The surface this antibody Fv covered on MraZ, a transcriptional regulator from Caldicellulosiruptor saccharolyticus, had two parts. One was a largely helical patch with exposed aromatic and aliphatic side chains, and the other was a set of strands and loops rich in charged residues.

Target sequence: MLIGEYKHVVDNKGRVTLPSKFREELGEKFILTKGLDNCLFGYSLKEWAVLEEKLKKLPLTSKDARAFLRFFFAGACECEVDKQGRILIPQNLREYANLQKEVFIIGVMTRIEIWSEENWQREMADESLSVEKIAQKMEELGI

Starting binder: VH: EVQLVESGGGLVQPGGSLRLSCAASGYTSLVAVINWVRQAPGKGLEWMGWIKVFDGRTIYADSVKGRFTFSLDTSKSTAYLQMNSLRAEDTAVYYCAREVNPHVLYYWGQGTLVTVSS VL: DIQMTQSPSSLSASVGDRVTITCKASQNINSMLAWYQQKPGKAPKALIYSADTLHSGVPYRFSGSGSGTDFTLTISSLQPEDFATYYCQQSYRKKLTFGQGTKVEIK

Structure prediction before any mutation:
């Protein structure tokens, strides 16, 4: 299970160190792709295989399903964790998530998320995340 | 463990056609990017192009564009290289390779020899 | 297309020698360079990506350096299993290109 929030720095080559706990859970190779809120999602190969099977079931007759699959898969890549625990984030993904220097890497159960400092601060300050709104969303999901 | 196995090489006459296969085993994914690389006897490596498994998008080297076609059968985890109008200079060992990190060829098959000779 | 030029085309060395191979790109590729080792009759093996980063399982005697247009592969103490041909490859553009290769032979 991926849990926690860590602040790291992307170097001038686009590399960032993964927290040691996240390296253990993700393995030596994992999948990196675009997230939904101008952040990145990272999945272990095992978790990615589960997600792929679910996404293969989407109806290709749906324009929305095709658009989402194109968004999610076209930018996805397999990444390697180097001997120093760093990953190379491709330029197209750095541009999508506005990753320049300081980033936040967070664990969200089955995935990691990589956020620019600016986008993470904006996300955490979002007033639409009120207690009442979170409770309503949880009720809709049956939690 | 990811493994790639090329097959379908052999002797073919000039002007002939041949289809090579690249069968993948171990971890397979729609994220994969399969490259084709050839090596003429005693020569260096020549990149021929790649295909993305997710959507079948291709890029070809100028040297093979129009004569060679990449394709996929995702149900068999196999990439194909269709070679048409073969020439003597197409004689080479043909490799498939899968990317880890964009445009970096980490997994390689053993290669399959194509000989174009009258 | 980006041309990759390796020097030397071949060299002879003894076990224990420090070996240096250079690769020059025809234009700036930042640090987006890979190195491969190929033994006779075998597929290439990936050694280094991003100019200086070793792939998993690659011995520390291999190192890479450089950025822009000039890159170097160094073998700090040549071993018997290191006699092979080495290729650089730019990973900067969608159309990949290899250097012509450098053969490292036993003296």
């Amino acid at each position: 299970m991926l849990i926690g929030e860590y602040k790291h720095v992307v170097d001038n080559k686009g590399r960032v160190t993964l927290p040691s706990k996240f390296r253990e859970e993700l393995g030596e190779k994992f999948i990196l792709t675009k997230g939904l809120d101008n952040c990145l999602f990272g999945y272990s190969l095992k978790e990615w295989a589960v997600l792929e099977e679910k996404l293969k079931k989407l109806p290709l007759t749906s324009k929305d399903a095709r658009a989402f699959l194109r968004f999610f898969f076209a930018g996805a890549c397999e990444c390697e964790v180097d001997k120093q625990g760093r990953i190379l984030i491709p330029q197209n993904l750095r541009e999508y998530a506005n990753l320049q220097k300081e980033v936040f890497i967070i664990g969200v159960m089955t995935r990691i998320e990589i956020w620019s400092e600016e986008n993470w601060q904006r996300e955490m300050a979002d007033e639409s995340l009120s207690v009442e709104k979170i409770a309503q969303k949880m009720e809709e999901l049956g939690i | 463990e990811v493994q790639l196995v090329e097959s379908g090489g052999g002797l073919v006459q000039p002007g002939g056609s041949l289809r090579l296969s690249c069968a993948a085993s171990g971890y397979t994914s729609l994220v994969a990017v399969i490259n084709w690389v050839r090596q003429a006897p005693g020569k260096g490596l020549e990149w021929m192009g790649w295909i993305k498994v997710f959507d079948g998008r291709t890029i070809y080297a100028d040297s093979v564009k129009g004569r060679f076609t990449f394709s996929l059968d995702t149900s068999k985890s196999t990439a194909y290289l269709q070679m048409n109008s073969l020439r003597a200079e197409d004689t080479a060992v043909y490799y498939c390779a899968r990317e880890v990190n964009p445009h970096v060829l980490y997994y390689w098959g053993q290669g399959t020899l194509v000989t174009v000779s009258s | 297309d980006i041309q990759m030029t390796q020097s030397p085309s071949s060299l002879s060395a003894s076990v224990g020698d420090r070996v240096t191979i250079t690769c020059k790109a025809s234009q700036n590729i930042n640090s987006m360079l890979a190195w491969y080792q190929q033994k006779p009759g075998k597929a290439p093996k990936a050694l280094i990506y991003s100019a200086d980063t070793l792939h998993s399982g690659v011995p520390y005697r291999f190192s890479g350096s450089g950025s822009g247009t000039d890159f170097t592969l160094t073998i700090s103490s040549l071993q018997p299993e290191d006699f092979a041909t080495y290729y650089c490859q730019q990973s900067y553009r969608k159309k990949l290109t290899f250097g012509q290769g450098t053969k490292v032979e036993i003296k």

All structures and binding effects here are computed estimates that experiments would have to confirm. Numbering is sequential along each chain. Binder residues are marked VH or VL, and unmarked residues belong to MraZ. Each step was compared with the parent sequence, meaning the best design up to that point.

## Step 1: VL Asp52

Tyrosine went in place of VL Asp52, which formed salt bridges with Lys13 and Arg15. From what the model said, this likely diminished binding greatly. No reliable pose emerged, plausibly because a bulky neutral ring could not replace a carboxylate between two positive charges.

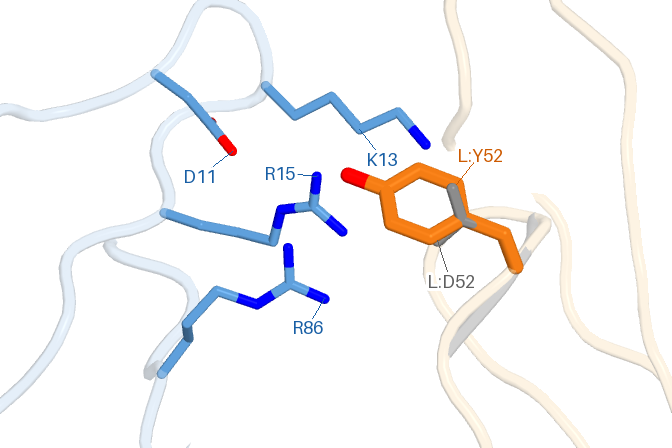
Tyrosine (orange) in place of VL Asp52 (gray), overlaid on the parent pose with target Lys13 and Arg15 (blue). In every panel, a dashed line is a polar contact in that particular model; the text goes by what most predictions agree on, which may be fewer bonds.

## Step 2: Four VH positions

This step put phenylalanine in place of both VH Tyr27 and VH Tyr107, asparagine in place of VH Leu30, and glutamate in place of VH Phe54. VH Tyr27 had touched Leu45, VH Tyr107 had grazed Lys29 and Glu78, and the other two had packed around Phe73. With the parent sequence as the baseline, predicted affinity fell sharply. The complex could not be placed with confidence. Polar groups may have suited the Phe73 patch poorly, though no mutation was isolated.

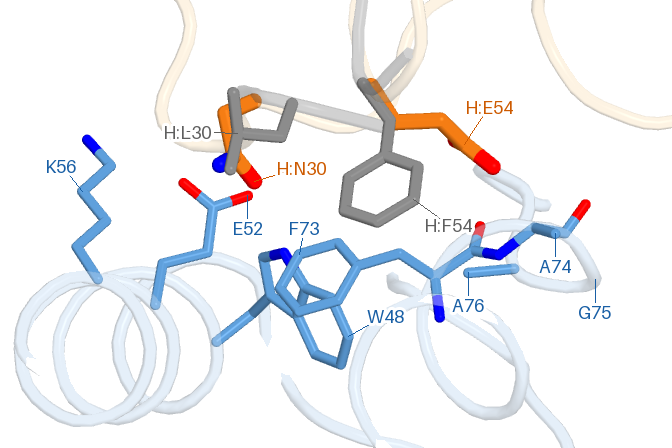
Glutamate in place of VH Phe54 and asparagine in place of VH Leu30, on the parent pose near Glu52, Lys56 and Phe73.

## Step 3: Across the VH loops

The mutations were tryptophan in place of VH Tyr27, tyrosine in place of VH Ser29, methionine in place of VH Phe54, and threonine in place of VH Pro102. The originals' partners included Leu45, Trp48, Phe73 and Pro90, respectively. According to the prediction, the binder became no better or worse at holding the target, and the parent sequence stayed. The pose differed, however: VH Met54 lay against Leu36 and Phe71, VH Thr102 brushed Asn98, and neither new aromatic found a steady partner. This said little about tolerance in the original pose.

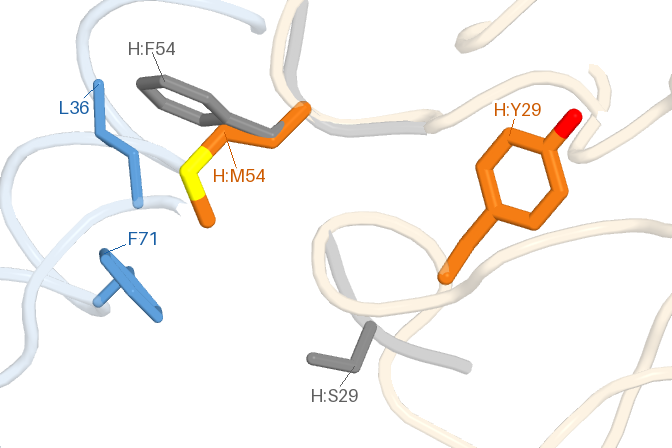
Methionine in place of VH Phe54 and tyrosine in place of VH Ser29, with the parent laid onto the new pose by Leu36 and Phe71.

## Step 4: VL Leu54

Lysine went in place of VL Leu54, which only grazed Lys83. The variant was predicted to engage the target far less strongly than the parent sequence did. It gave no trustworthy pose. So light a contact hardly explained the loss, although repulsion from Lys83 was possible.

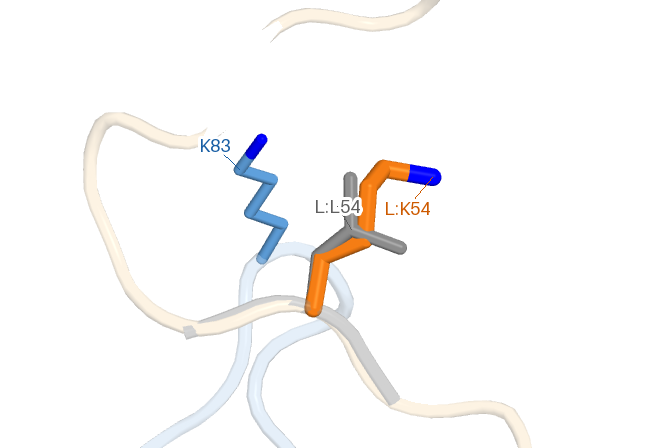
Lysine in place of VL Leu54, on the parent pose beside Lys83.

## Step 5: CDR-H3 and VL Ser56

The binder received proline in place of VH Glu99, phenylalanine in place of VH Tyr106, alanine in place of VH Tyr107, and lysine in place of VL Ser56. The VH residues had bordered Lys29 or Glu78, and the serine's backbone had hydrogen-bonded to Glu80. What followed was a severe impairment of modelled binding. The pose was uncertain, and a distorted CDR-H3 was one possible cause.

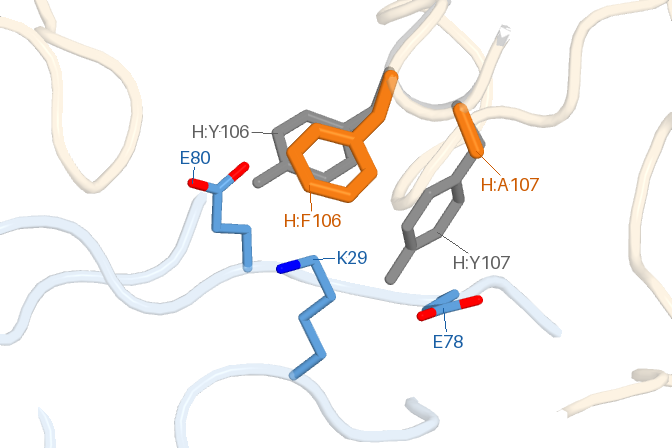
Phenylalanine in place of VH Tyr106 and alanine in place of VH Tyr107, on the parent pose near Lys29, Glu78 and Glu80.

## Step 6: VL Ser50

Glycine went in place of VL Ser50, which lightly touched Lys13 and Leu88. Were the binder to take this on, the expected result would be improved binding, so the variant became the parent sequence. The glycine still skimmed Lys13, while VH Phe54 lost contact with Arg70. These contacts did not explain the gain; perhaps the loop settled more easily.

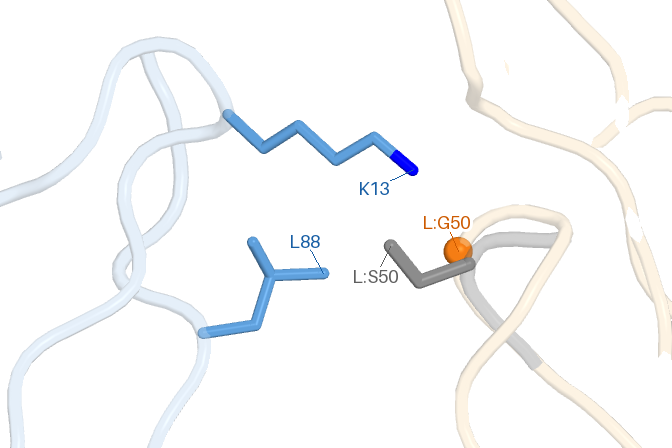
Glycine in place of VL Ser50, near Lys13 and Leu88.

## Step 7: VH Phe54 and VH Tyr107

Isoleucine went in place of VH Phe54, which rested on Leu69 and Phe73, and phenylalanine in place of VH Tyr107, which now leaned on Lys29. By the model's account, binding was likely much diminished. In a shifted pose, the isoleucine met Phe71 and VH Phe107 had no lasting contact. Either the lost ring or the lost hydroxyl could have mattered.

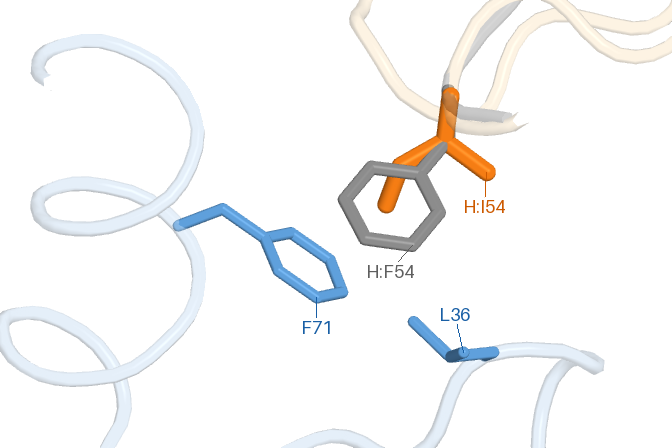
Isoleucine in place of VH Phe54, with the parent laid onto the new pose by Leu36 and Phe71.

## Step 8: VH Tyr27

Aspartate went in place of VH Tyr27, which lay against Leu45. Relative to the parent sequence, this lowered computed affinity steeply. No dependable pose was found. A small acid was probably a poor match for the nonpolar surface around Leu45 and Trp48.

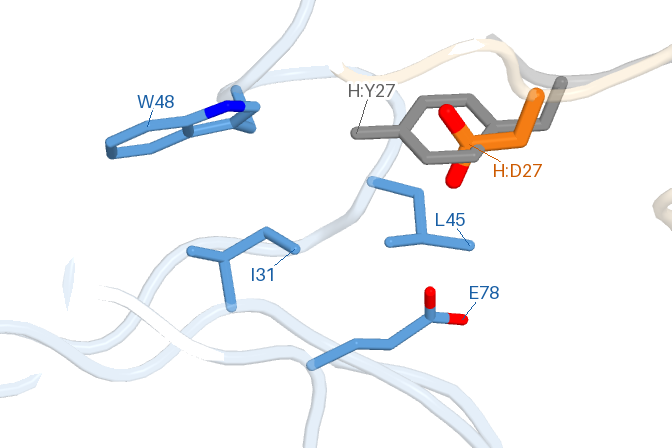
Aspartate in place of VH Tyr27, on the parent pose near Leu45, Trp48 and Glu78.

## Step 9: VH Val31

Arginine went in place of VH Val31, which nestled among Ile31, Trp48, Ala76 and Cys77. In the prediction, this made the binder far worse at holding the target. The docking was unresolved, and the hydrophobic pocket likely could not house a long charged side chain.

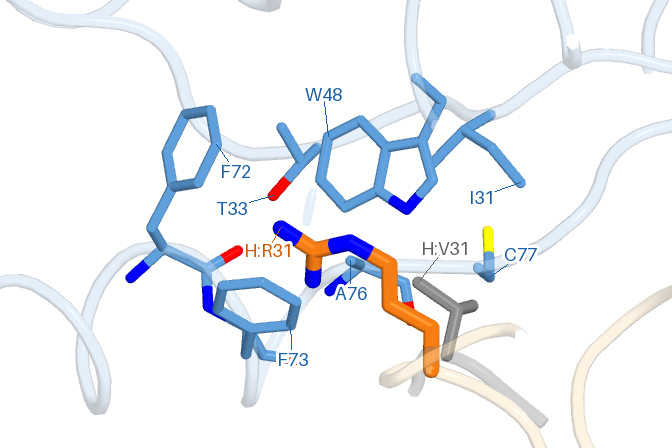
Arginine in place of VH Val31, on the parent pose among Ile31, Trp48, Ala76 and Cys77.

## Step 10: VH Tyr106

Lysine went in place of VH Tyr106, which packed against Lys29. The modelled variant engaged the target much less strongly than the parent sequence did. It had no convincing pose, perhaps because a packing ring had become a like charge beside Lys29.

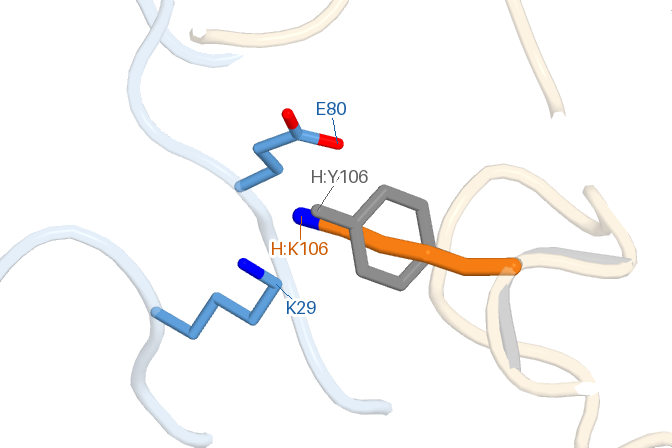
Lysine in place of VH Tyr106, on the parent pose near Lys29 and Glu80.

## Step 11: VL Tyr49

The binder was given serine in place of VL Tyr49, a framework residue resting on Glu80. A large predicted impairment followed. The serine made no steady contact, presumably being too short. VH Tyr27 moved from Leu45 to Ala49 and Glu52, and VH Tyr106 hydrogen-bonded to Lys29, but these evidently did not compensate.

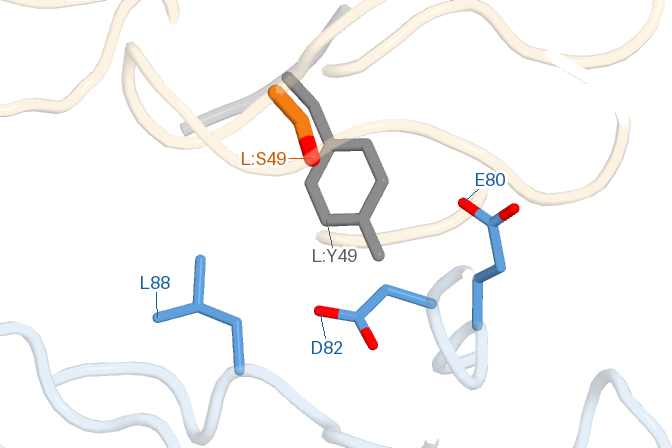
Serine in place of VL Tyr49, with Glu80, Asp82 and Leu88.

## Step 12: VL His55

Alanine went in place of VL His55, which packed against Glu80 and hydrogen-bonded to it. Were the binder to adopt this, the computed result would be a major loss of binding. The alanine held no contact and the pose changed, suggesting that the histidine had helped anchor VL.

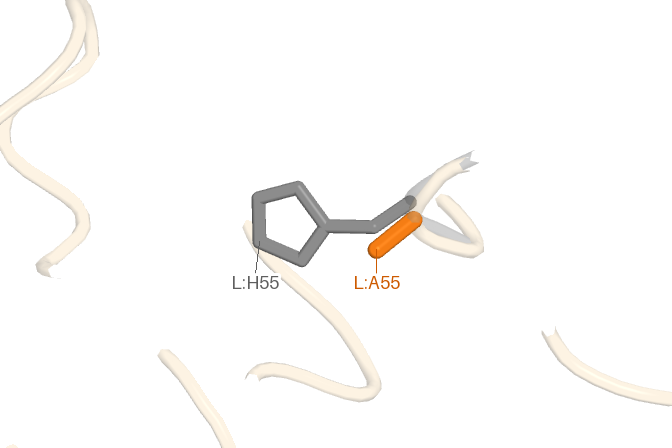
Alanine in place of VL His55, with the parent laid onto the new pose.

## Step 13: VH Pro102 and VL Ser56

Glutamine went in place of VH Pro102, which touched Cys77 and Pro90, and arginine in place of VL Ser56, which hydrogen-bonded to Glu28 and, through its backbone, Glu80. From what the model said, the pair likely enhanced binding, and both were carried forward.

The glutamine kept Pro90, gave up Cys77 and hydrogen-bonded to Asn92. The arginine retained the Glu80 bond, formed a salt bridge with Glu28 and hydrogen-bonded to the backbone of Val81 and Asp82. Longer polar reach probably helped, though neither mutation was tested alone.

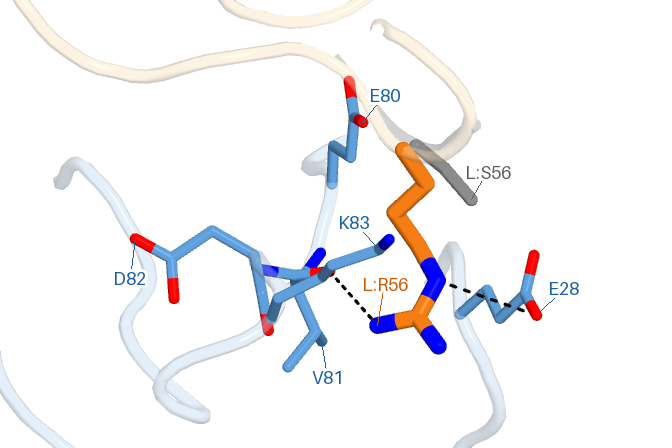
Arginine in place of VL Ser56, with Glu28, Glu80, Val81 and Asp82.

## Step 14: VH Leu30 and VH Arg57

Glycine went in place of VH Leu30, which lay against Glu52, Lys56 and Phe73, and tyrosine in place of VH Arg57, which had no steady partner. Predicted affinity stayed near baseline, and the parent sequence was retained. The tyrosine found no partner either. The glycine preserved a backbone hydrogen bond to Glu52, suggesting that the leucine side chain was dispensable.

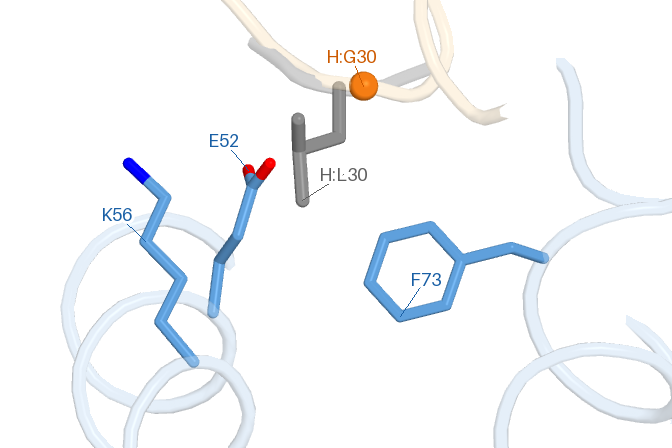
Glycine in place of VH Leu30, with Glu52, Lys56 and Phe73.

## Step 15: VH loops and CDR-L3

This step combined glycine in place of VH Leu30, leucine in place of VH Val100, aspartate in place of VL Tyr92, and arginine in place of VL Lys95. VH Leu30 had sat as before, the valine had touched Lys29 and Glu78, the tyrosine had brushed Gln91, and the lysine had lacked steady contact. According to the prediction, the binder became better at holding the target, and all four were kept.

VH Leu100 extended the valine's packing to Cys79 and Glu80, while the other three added no contacts. VH Tyr27 traded Leu45 for Ala49 and a hydrogen bond to Glu52, and VH Tyr106 left Lys29. The larger leucine was a plausible contributor, but was never isolated.

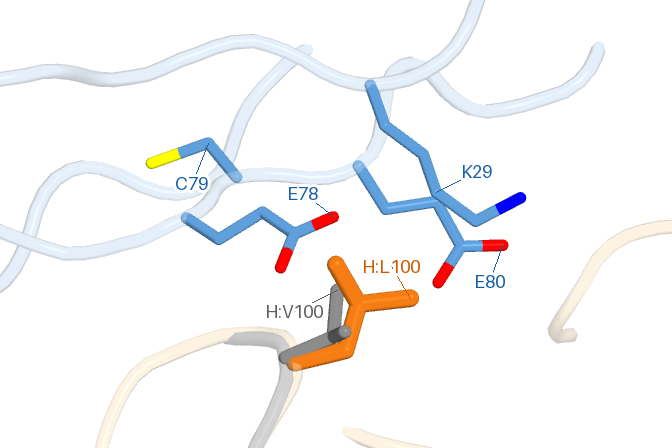
Leucine in place of VH Val100, with Lys29, Glu78, Cys79 and Glu80.

## What the predictions favored

The best design came from step 15 and also carried the mutations of steps 6 and 13. It had a confidently modelled interface and was predicted to bind far better than the start.

Final binder: VH: EVQLVESGGGLVQPGGSLRLSCAASGYTSGVAVINWVRQAPGKGLEWMGWIKVFDGRTIYADSVKGRFTFSLDTSKSTAYLQMNSLRAEDTAVYYCARELNQHVLYYWGQGTLVTVSS VL: DIQMTQSPSSLSASVGDRVTITCKASQNINSMLAWYQQKPGKAPKALIYGADTLHRGVPYRFSGSGSGTDFTLTISSLQPEDFATYYCQQSDRKRLTFGQGTKVEIK

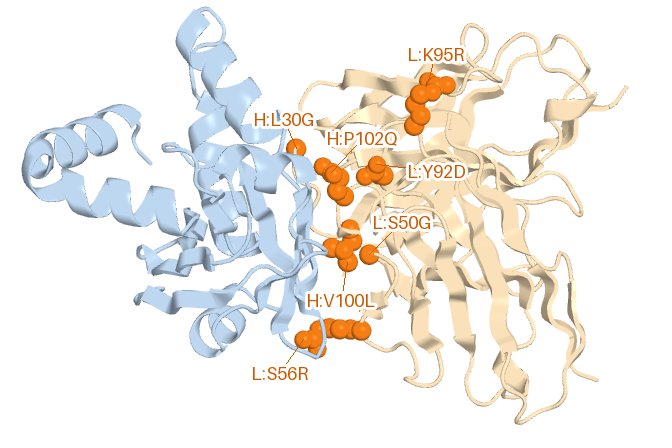
The final complex, with MraZ pale blue, the binder pale orange and the mutated side chains as orange spheres.

On the helical patch, the predictions favored a small hydrophobe at VH Val31, flanked by aromatics at VH Tyr27 and, less certainly, VH Phe54. VH Ser29 and the backbone of VH Gly30 supplied hydrogen bonds to Glu52.

Along the strand from Glu78 to Asp82, the favored design paired backbones through VH Asn101, made a salt bridge through VH Arg98, and surrounded Glu80 with VH Leu100, VL Tyr49 and VL His55. At the edges, the predictions preferred an acid at VL Asp52 facing Lys13 and Arg15, and glycine at VL position 50. They also favored the long polar pair of VL Arg56 and VH Gln102, reaching Glu28 and Asn92.

They argued against putting charge into the hydrophobic patch, placing lysine beside Lys29 or Lys83, removing the acid that faced Lys13 and Arg15, and trimming the rings around Glu80.